Researcher: The target is a VOC family protein from Rummeliibacillus, possibly a single domain of it, and the binder is a 65-residue minibinder.

Target sequence: MHLLSSVSVLLVSDIELARLFYQTVLSCHEVDGILFRRDCGLAIKLVQAEKIEDVKPNRNLWNVFSYVEDEERLDKLFHEAKAHGALFAYYPKIREIGDEKLKEFAIRDLDGYLIGFGLAIER

Starting binder: MKVSEVRELVENMPDEFLEELAEAQEKYIEDRKKARRLSLISVFYGMYKETGDDKYLEKMAKLMS

The predicted pose of the binder on its target:
């Protein structure tokens, strides 16, 4: 059994369609009600909203950000998601944060949650 | 759109197809019905690529009408 560091909880408009999205587009596996990928830090718990208007994703902020172990794995994840139909808010790019550089990309899920993936790289 | 037109886009111009959907989703992100429809099209695209089952092209065509 592997220990997880954290689980992101997402309130969703249609839990069955959201499950399909994560299992298809992001190739997640579901174990004990948690959707995750073993090659990155993505771990999602989906909660069905009673009212659709309660689902309020951030427009330009990550709702979830998952670190990936290295650049090769990030690039592989990007290409796999693209092949499975992911709609990217942005393609891989370098963002500078103080003295560090982050390579990242992001996709939107069915409810508009911004799901980011990335890693810190050398300046 | 007709199923045959959807098949042609998906098989011959997949990158352009997905890029146009992503651009539309970002443009209309505040319109949740439209954005969700665009995202569903991409989910069925993924199911079509994974299975080869034409029923997913039919679902895409319906959503694009």
């Amino acid at each position: 059994m592997h220990l997880l560091s954290s689980v992101s909880v997402l309130l969703v408009s249609d839990i069955e369609l959201a499950r399909l999205f994560y299992q298809t587009v992001l190739s997640c596996h579901e174990v004990d009600g948690i959707l995750f990928r073993r090659d990155c830090g993505l771990a999602i718990k989906l909660v069905q909203a009673e009212k659709i208007e309660d689902v309020k994703p951030n427009r330009n902020l990550w709702n979830v950000f998952s670190y990936v172990e290295d650049e090769e794995r990030l690039d592989k994840l990007f290409h796999e998601a693209k092949a499975h139909g992911a709609l990217f808010a942005y393609y891989p790019k370098i963002r500078e944060i103080g003295d560090e550089k982050l390579k990242e990309f992001a996709i939107r899920d069915l409810d508009g949650y911004l799901i980011g993936f990335g890693l810190a790289i050398e300046r | 759109m007709k199923v045959s037109e959807v098949r042609e886009l998906v098989e011959n111009m997949p990158d352009e197809f997905l890029e146009e959907l992503a651009e539309a989703q970002e443009k209309y992100i505040e319109d949740r019905k439209k954005a969700r429809r665009l995202s569903l099209i991409s989910v069925f695209y993924g199911m079509y690529k994974e299975t080869g089952d034409d029923k997913y092209l039919e679902k895409m065509a319906k959503l694009m009408s």

Where do they meet?

Modeller: Every structure and binding effect here is a computational prediction, with no laboratory measurement behind it. The binder's second and third helices cover a site that includes the target's nonpolar Leu17, Leu20, Phe21, Leu87 and Leu110, and its charged Arg59, Lys82, Arg108 and Asp111. Each mutant is compared with the parent sequence, the best design so far.

Researcher: Binder Leu21, in the second helix, rests on target Leu87. True or false: Leu21→Val would outbind the parent sequence.

Modeller: False, it is predicted to fall far short. Valine still touches Leu87, so the contacts alone don't explain the drop. Its shorter, branched side chain may fit less snugly and suit the helix less well.

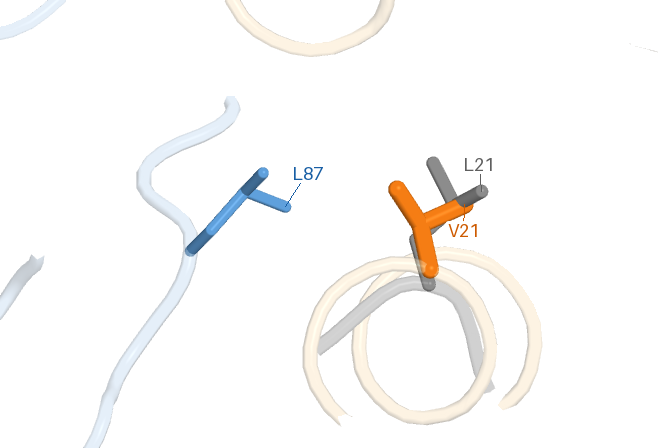
Leu21→Val beside target Leu87, with the old side chain gray, the new one orange and target residues blue. In every panel, a dashed line is a polar contact in that particular model; the description keeps to bonds found in a majority of the models.

Researcher: Binder Glu26, in the same helix, lies against target Ala89 and forms a salt bridge with Arg108. Is Glu26→Pro enhancing, neutral or detrimental?

Modeller: Strongly detrimental to predicted affinity. Proline only grazes Arg108, and binder Arg32 and Arg36 lose their bonds to target Asp111. Removing the charge and distorting the helix probably both contribute.

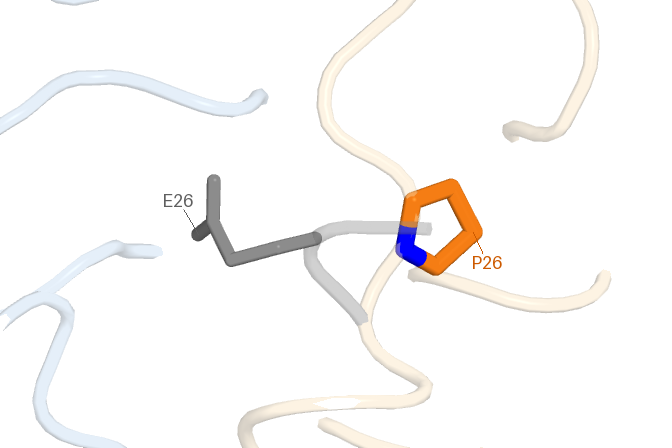
Glu26→Pro, with the old binder laid onto the new pose and no target residue close enough to draw.

Researcher: Binder Arg36, in the third helix, hydrogen-bonds to target Ser13 and pairs with Asp111. Does Arg36→Glu lose affinity?

Modeller: Yes, a large loss is predicted. Glutamate brings a negative charge close to Asp111, probably replacing attraction with repulsion.

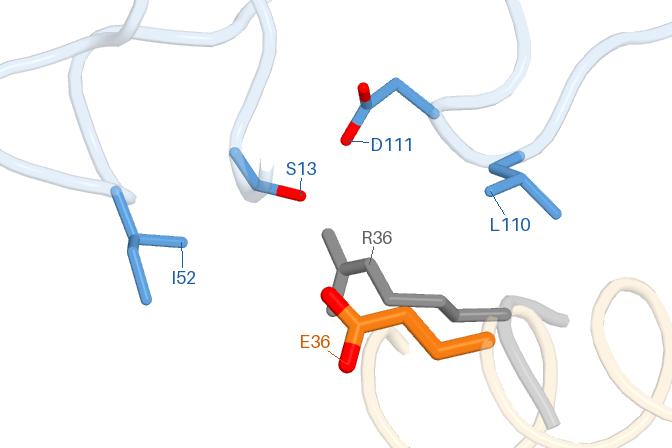
Arg36→Glu with target Ser13, Ile52, Leu110 and Asp111.

Researcher: Binder Tyr45, further along that helix, sits against target Gly85. True or false: Tyr45→Gln would cost some binding.

Modeller: True, and the predicted cost is heavy. No reliable bound arrangement emerges. Glycine leaves the target's backbone exposed, and a flat ring may cover it better than a flexible amide.

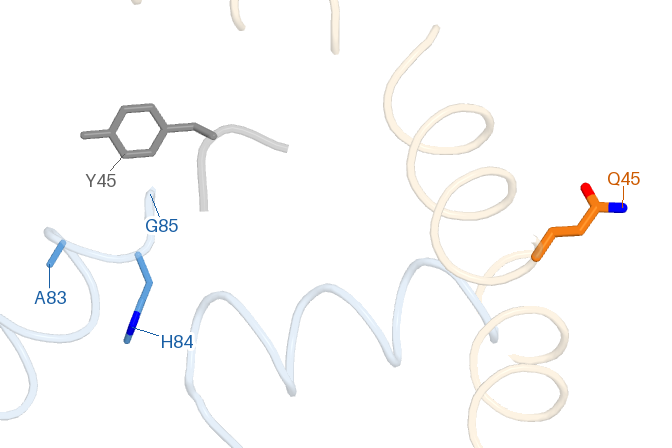
Tyr45→Gln laid onto the earlier pose, with target Ala83, His84 and Gly85.

Researcher: Binder Lys49, in the third helix, just brushes target Ala83. True or false: Lys49→Gln would outperform the parent sequence.

Modeller: False, the two roughly tie in predicted binding. Glutamine's contact is equally faint, suggesting this charge matters little. The parent sequence keeps lysine.

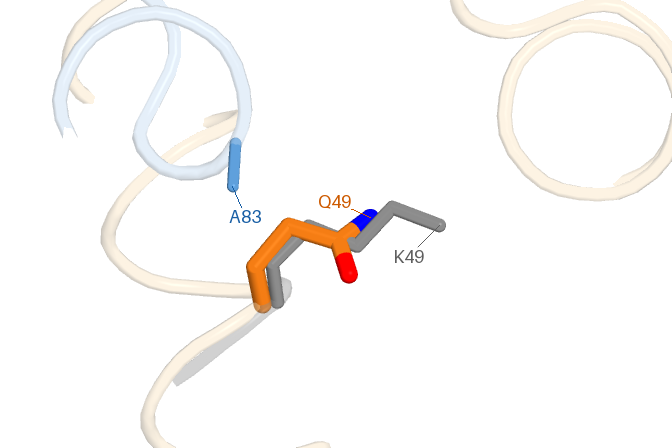
Lys49→Gln beside target Ala83.

Researcher: Back to binder Tyr45, over target Gly85. How would you classify Tyr45→Arg?

Modeller: Highly detrimental, by the prediction. Arginine finds no stable partner, and binder Asp15, Leu18 and Glu19 lose their contacts with target Lys82, Gly85 and Tyr91. As with glutamine, a flexible polar chain seems a poor substitute for the ring.

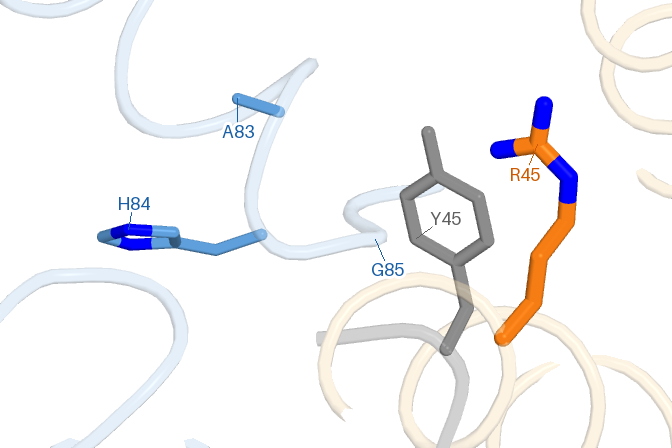
Tyr45→Arg with target Ala83, His84 and Gly85.

Researcher: Binder Ala22, in the second helix, nestles against target Leu87. Does Ala22→Leu lose affinity?

Modeller: Yes, predicted affinity falls sharply, and the binder cannot be placed with confidence. There may be too little room for leucine between the helix and the target.

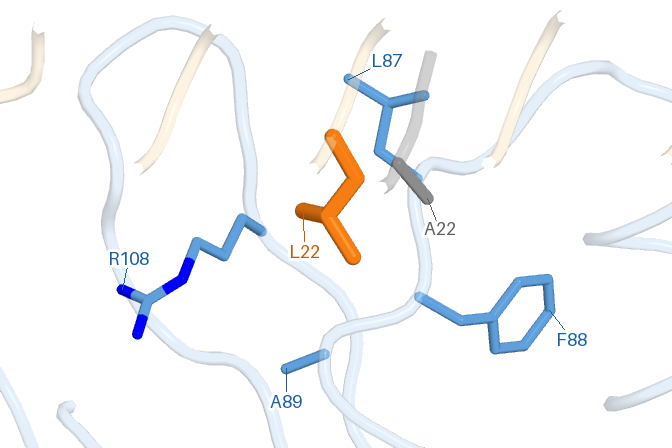
Ala22→Leu with target Leu87, Phe88, Ala89 and Arg108.

Researcher: At that same contact with Leu87, true or false: Ala22→Glu would cost binding.

Modeller: True, a great deal in the prediction, again with an uncertain pose. Burying a charge could hurt, but leucine's similar result points to size as the shared problem.

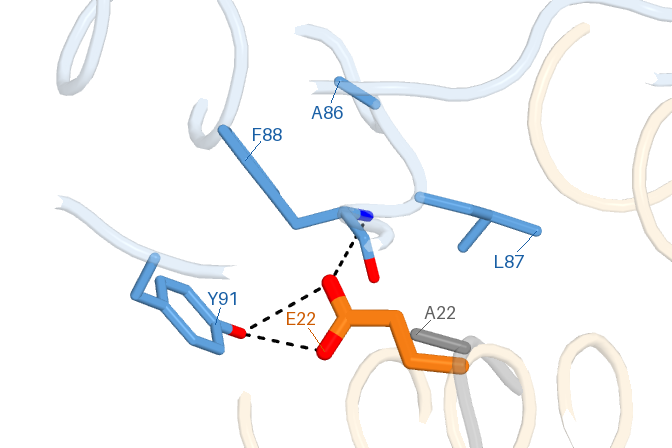
Ala22→Glu with target Ala86, Leu87, Phe88 and Tyr91.

Researcher: Binder Leu21 also touches target Leu87. True or false: Leu21→Gly would outperform the parent sequence.

Modeller: False, it is expected to bind far more weakly, and no dependable pose appears. Glycine removes the side chain, probably leaving a gap and loosening the helix.

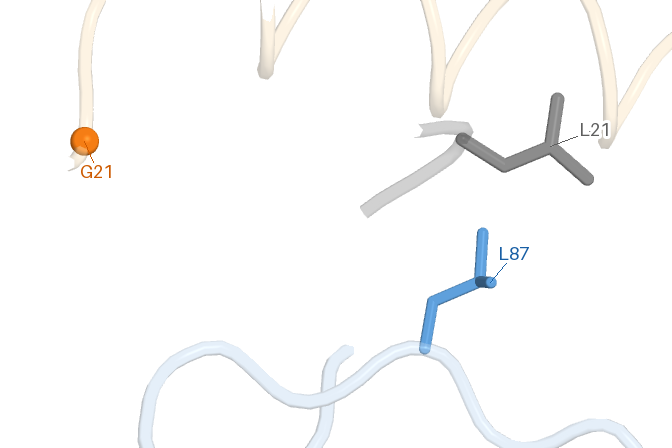
Leu21→Gly laid onto the earlier pose, beside target Leu87.

Researcher: Binder Ser42, in the third helix, hydrogen-bonds to the backbone of target Gly85 and touches Leu87. Is Ser42→Gly enhancing, neutral or detrimental?

Modeller: Enhancing, by the prediction. Glycine only skims target His84 and Gly85, while binder Leu18 gains contact with target Lys82. Removing the side chain may let the surfaces settle together, outweighing the lost hydrogen bond, though the contacts don't establish that. Gly42 joins the parent sequence.

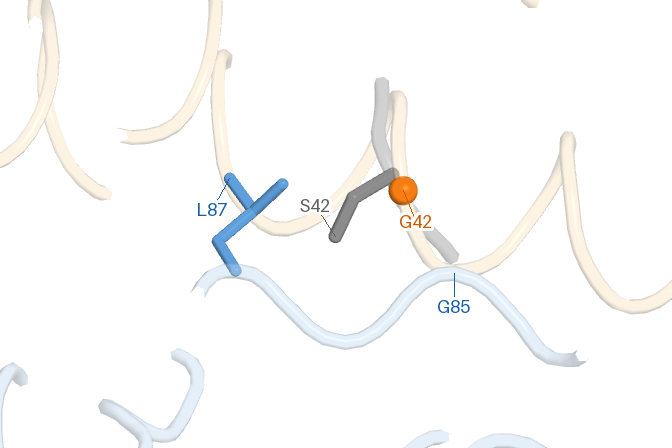
Ser42→Gly with target Gly85 and Leu87.

Researcher: In this parent sequence, does Leu21→Asn, at the contact with target Leu87, lose affinity?

Modeller: Yes, the computed loss is severe, with no trustworthy pose. Together with valine and glycine, this suggests the position needs leucine's nonpolar reach.

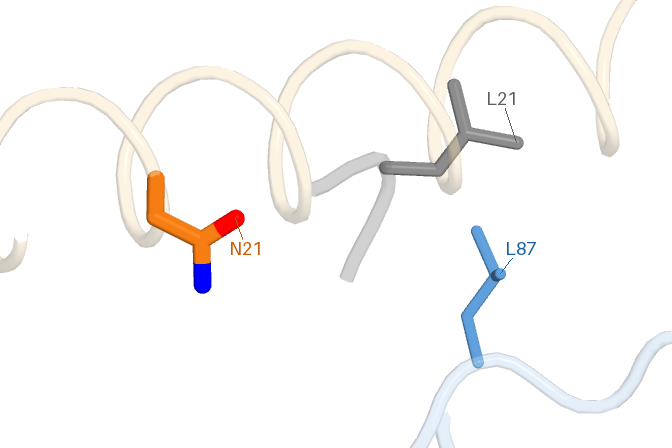
Leu21→Asn laid onto the earlier pose, beside target Leu87.

Researcher: Binder Gln25, in the second helix, now lies against target Leu87 and Arg108. True or false: Gln25→Met would cost binding.

Modeller: False, it gains predicted binding. Methionine keeps both partners, and its nonpolar chain probably suits leucine and arginine's hydrocarbon stem better than an amide does. Binder Ile29, Arg32 and Leu40 gain contacts with target Gly112, Ile52 and Leu17 respectively, although Arg32 leaves Asp111 and binder Glu50 leaves His84. Met25 is carried forward.

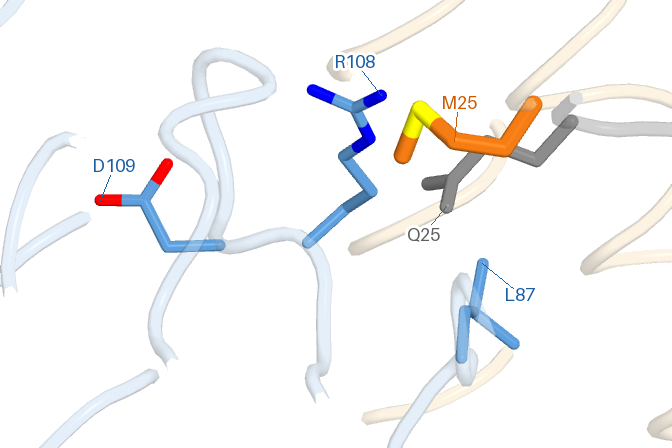
Gln25→Met with target Leu87, Arg108 and Asp109.

Researcher: Binder Asp15, early in the second helix, forms a salt bridge with target Lys82. True or false: Asp15→Asn would outperform the parent sequence.

Modeller: False, their predicted binding is about level. Asparagine hydrogen-bonds to Lys82, so a neutral polar partner appears sufficient. Aspartate stays.

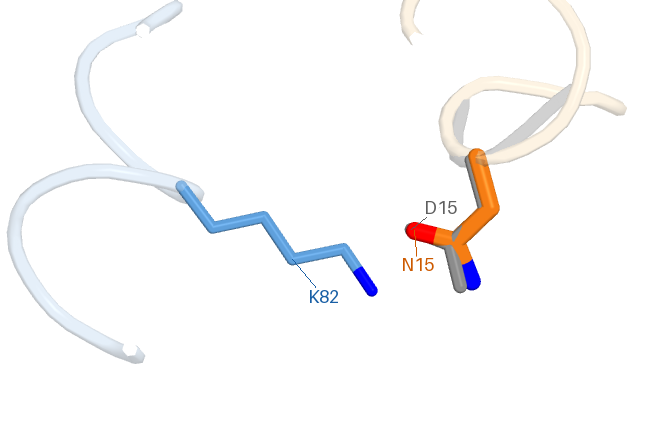
Asp15→Asn beside target Lys82.

Researcher: Binder Arg36 now pairs with target Asp14 and leans on Leu110. How would you classify Arg36→Phe?

Modeller: Neutral for predicted affinity. The ring lies against target Leu17 and Leu110, and that nonpolar contact may offset the lost salt bridge. Glutamate's problem was therefore probably more than the missing positive charge. Arginine stays.

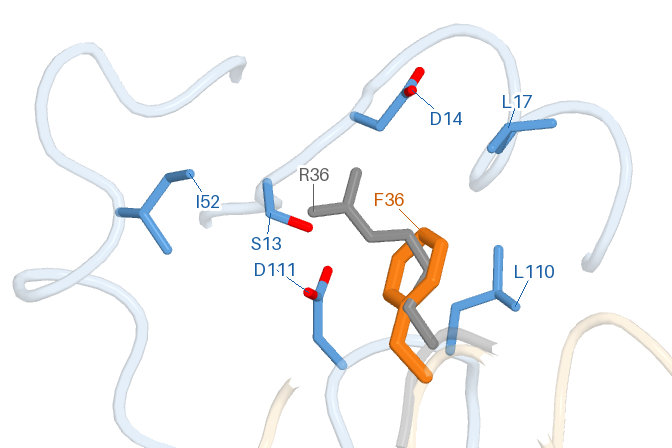
Arg36→Phe with target Ser13, Asp14, Leu17, Ile52, Leu110 and Asp111.

Researcher: Binder Ser39, in the third helix, touches target Leu110. Does Ser39→Val lose affinity?

Modeller: No, predicted affinity is preserved. Valine also reaches target Phe21 and Asp109, but binder Ile29 and Leu40 lose touch with Gly112 and Leu17, so the effects may cancel. Serine stays.

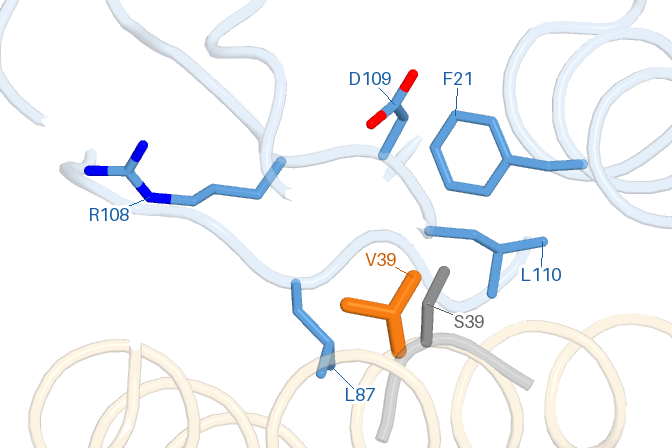
Ser39→Val with target Phe21, Leu87, Arg108, Asp109 and Leu110.

Researcher: Return to binder Asp15, paired with target Lys82. True or false: Asp15→Pro would cost binding.

Modeller: True, the predicted loss is large. Proline makes no lasting contact, and binder Val43 comes away from target Phe21. Proline's side chain cannot hydrogen-bond to lysine, and its rigidity may also shift the helix.

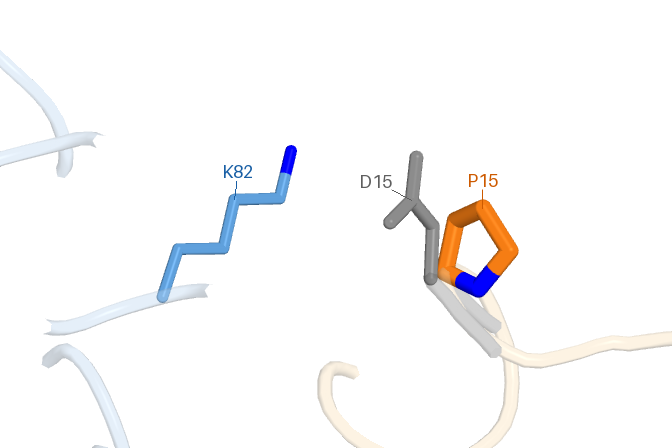
Asp15→Pro beside target Lys82.

Researcher: At the same salt bridge, true or false: Asp15→Gly would outperform the parent sequence.

Modeller: False, it is predicted to underperform, though less severely than proline. Glycine has no steady hold on the target. Binder Glu50 gains a hydrogen bond to target His84, apparently too little to replace the link to Lys82.

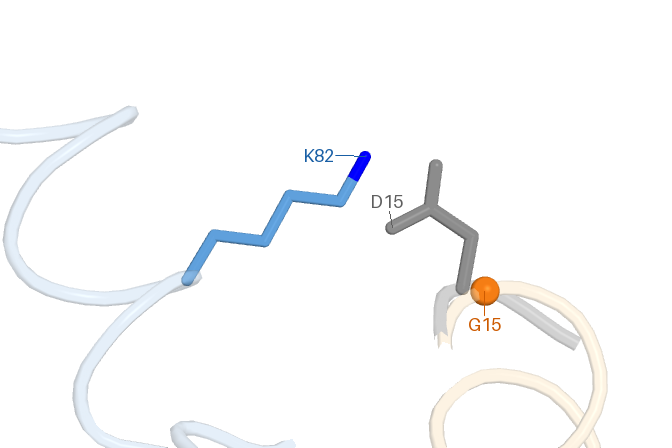
Asp15→Gly beside target Lys82.

Researcher: Binder Ala35, in the third helix, scarcely reaches target Leu110. Is Ala35→Val enhancing, neutral or detrimental?

Modeller: Enhancing for computed affinity. Valine rests against target Asp111, probably filling space alanine left empty. Binder Arg32 gains hydrogen bonds to the backbone of target Glu53 and Val55, and binder Glu19 settles against Tyr91, while Met25 leaves Leu87. Val35 joins the parent sequence.

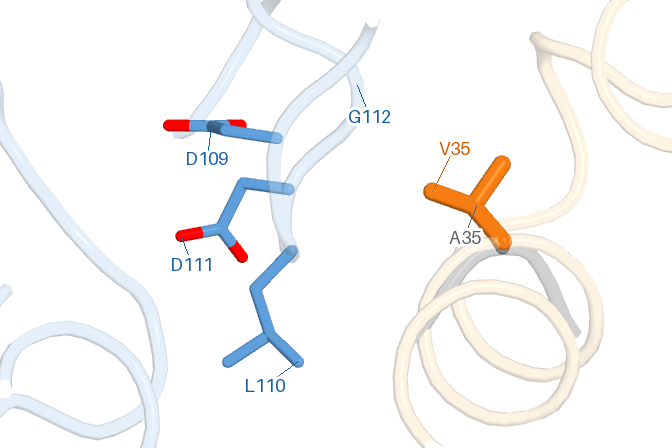
Ala35→Val with target Asp109, Leu110, Asp111 and Gly112.

Researcher: With Val35 present, binder Asp15 still pairs with target Lys82. Does Asp15→Gly lose affinity in this background?

Modeller: Yes, predicted affinity drops again. Glycine has no stable partner, binder Glu19 no longer rests on target Tyr91, and binder Met47 leaves Leu20. The repeat supports a need for a polar link to Lys82, and aspartate stays.

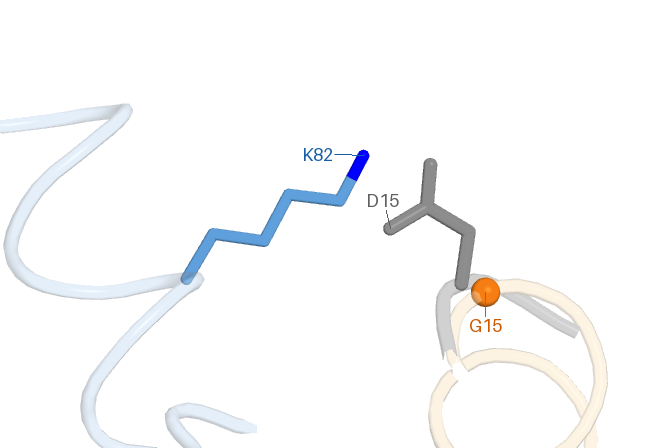
Asp15→Gly in the Val35 background, beside target Lys82.

Researcher: Which design comes out best overall?

Modeller: The one carrying Ser42→Gly, Gln25→Met and Ala35→Val. It is predicted to bind far better than the starting binder, with a confidently modelled interface.

Final binder: MKVSEVRELVENMPDEFLEELAEAMEKYIEDRKKVRRLSLIGVFYGMYKETGDDKYLEKMAKLMS

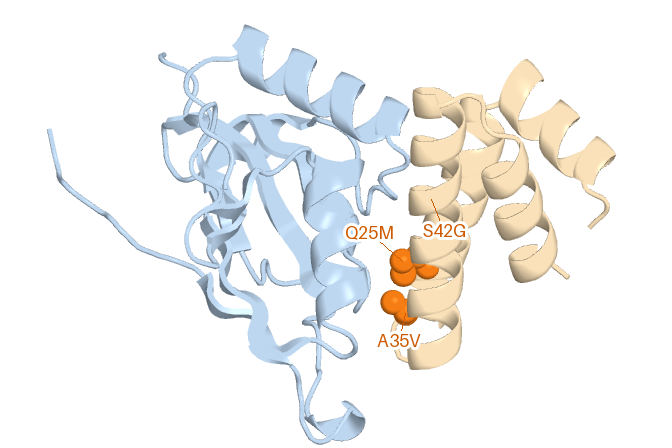
The final complex, with the target pale blue, the binder pale orange and the side chains that differ from the start as orange spheres.

Researcher: What does this target want from a binder?

Modeller: The predictions favor a close nonpolar fit around the target's Gly85 and Leu87. On the binder, that means leucine at 21, a small alanine at 22, glycine at 42 and the tyrosine ring at 45. Methionine is favored at 25 against target Arg108, and valine at 35 against Asp111. Binder Leu40, Val43 and Met47 cover target Leu17, Leu110, Leu20, Phe21 and Thr24, though those binder positions are untested.

They also favor aspartate or asparagine at 15 for target Lys82, glutamate at 26 for Arg108, and arginine or phenylalanine at 36. Binder Glu19, Glu30 and Arg32, also untested, add polar links to target Tyr91, Arg59 and the backbone of Ile52, Glu53 and Val55. Position 39 tolerates valine, and 49 glutamine.

The predictions argue against smaller or polar residues at 21, bulk at 22, flexible polar chains at 45, proline at 15 or 26, glycine at 15, and a negative charge at 36 beside the target's Asp111.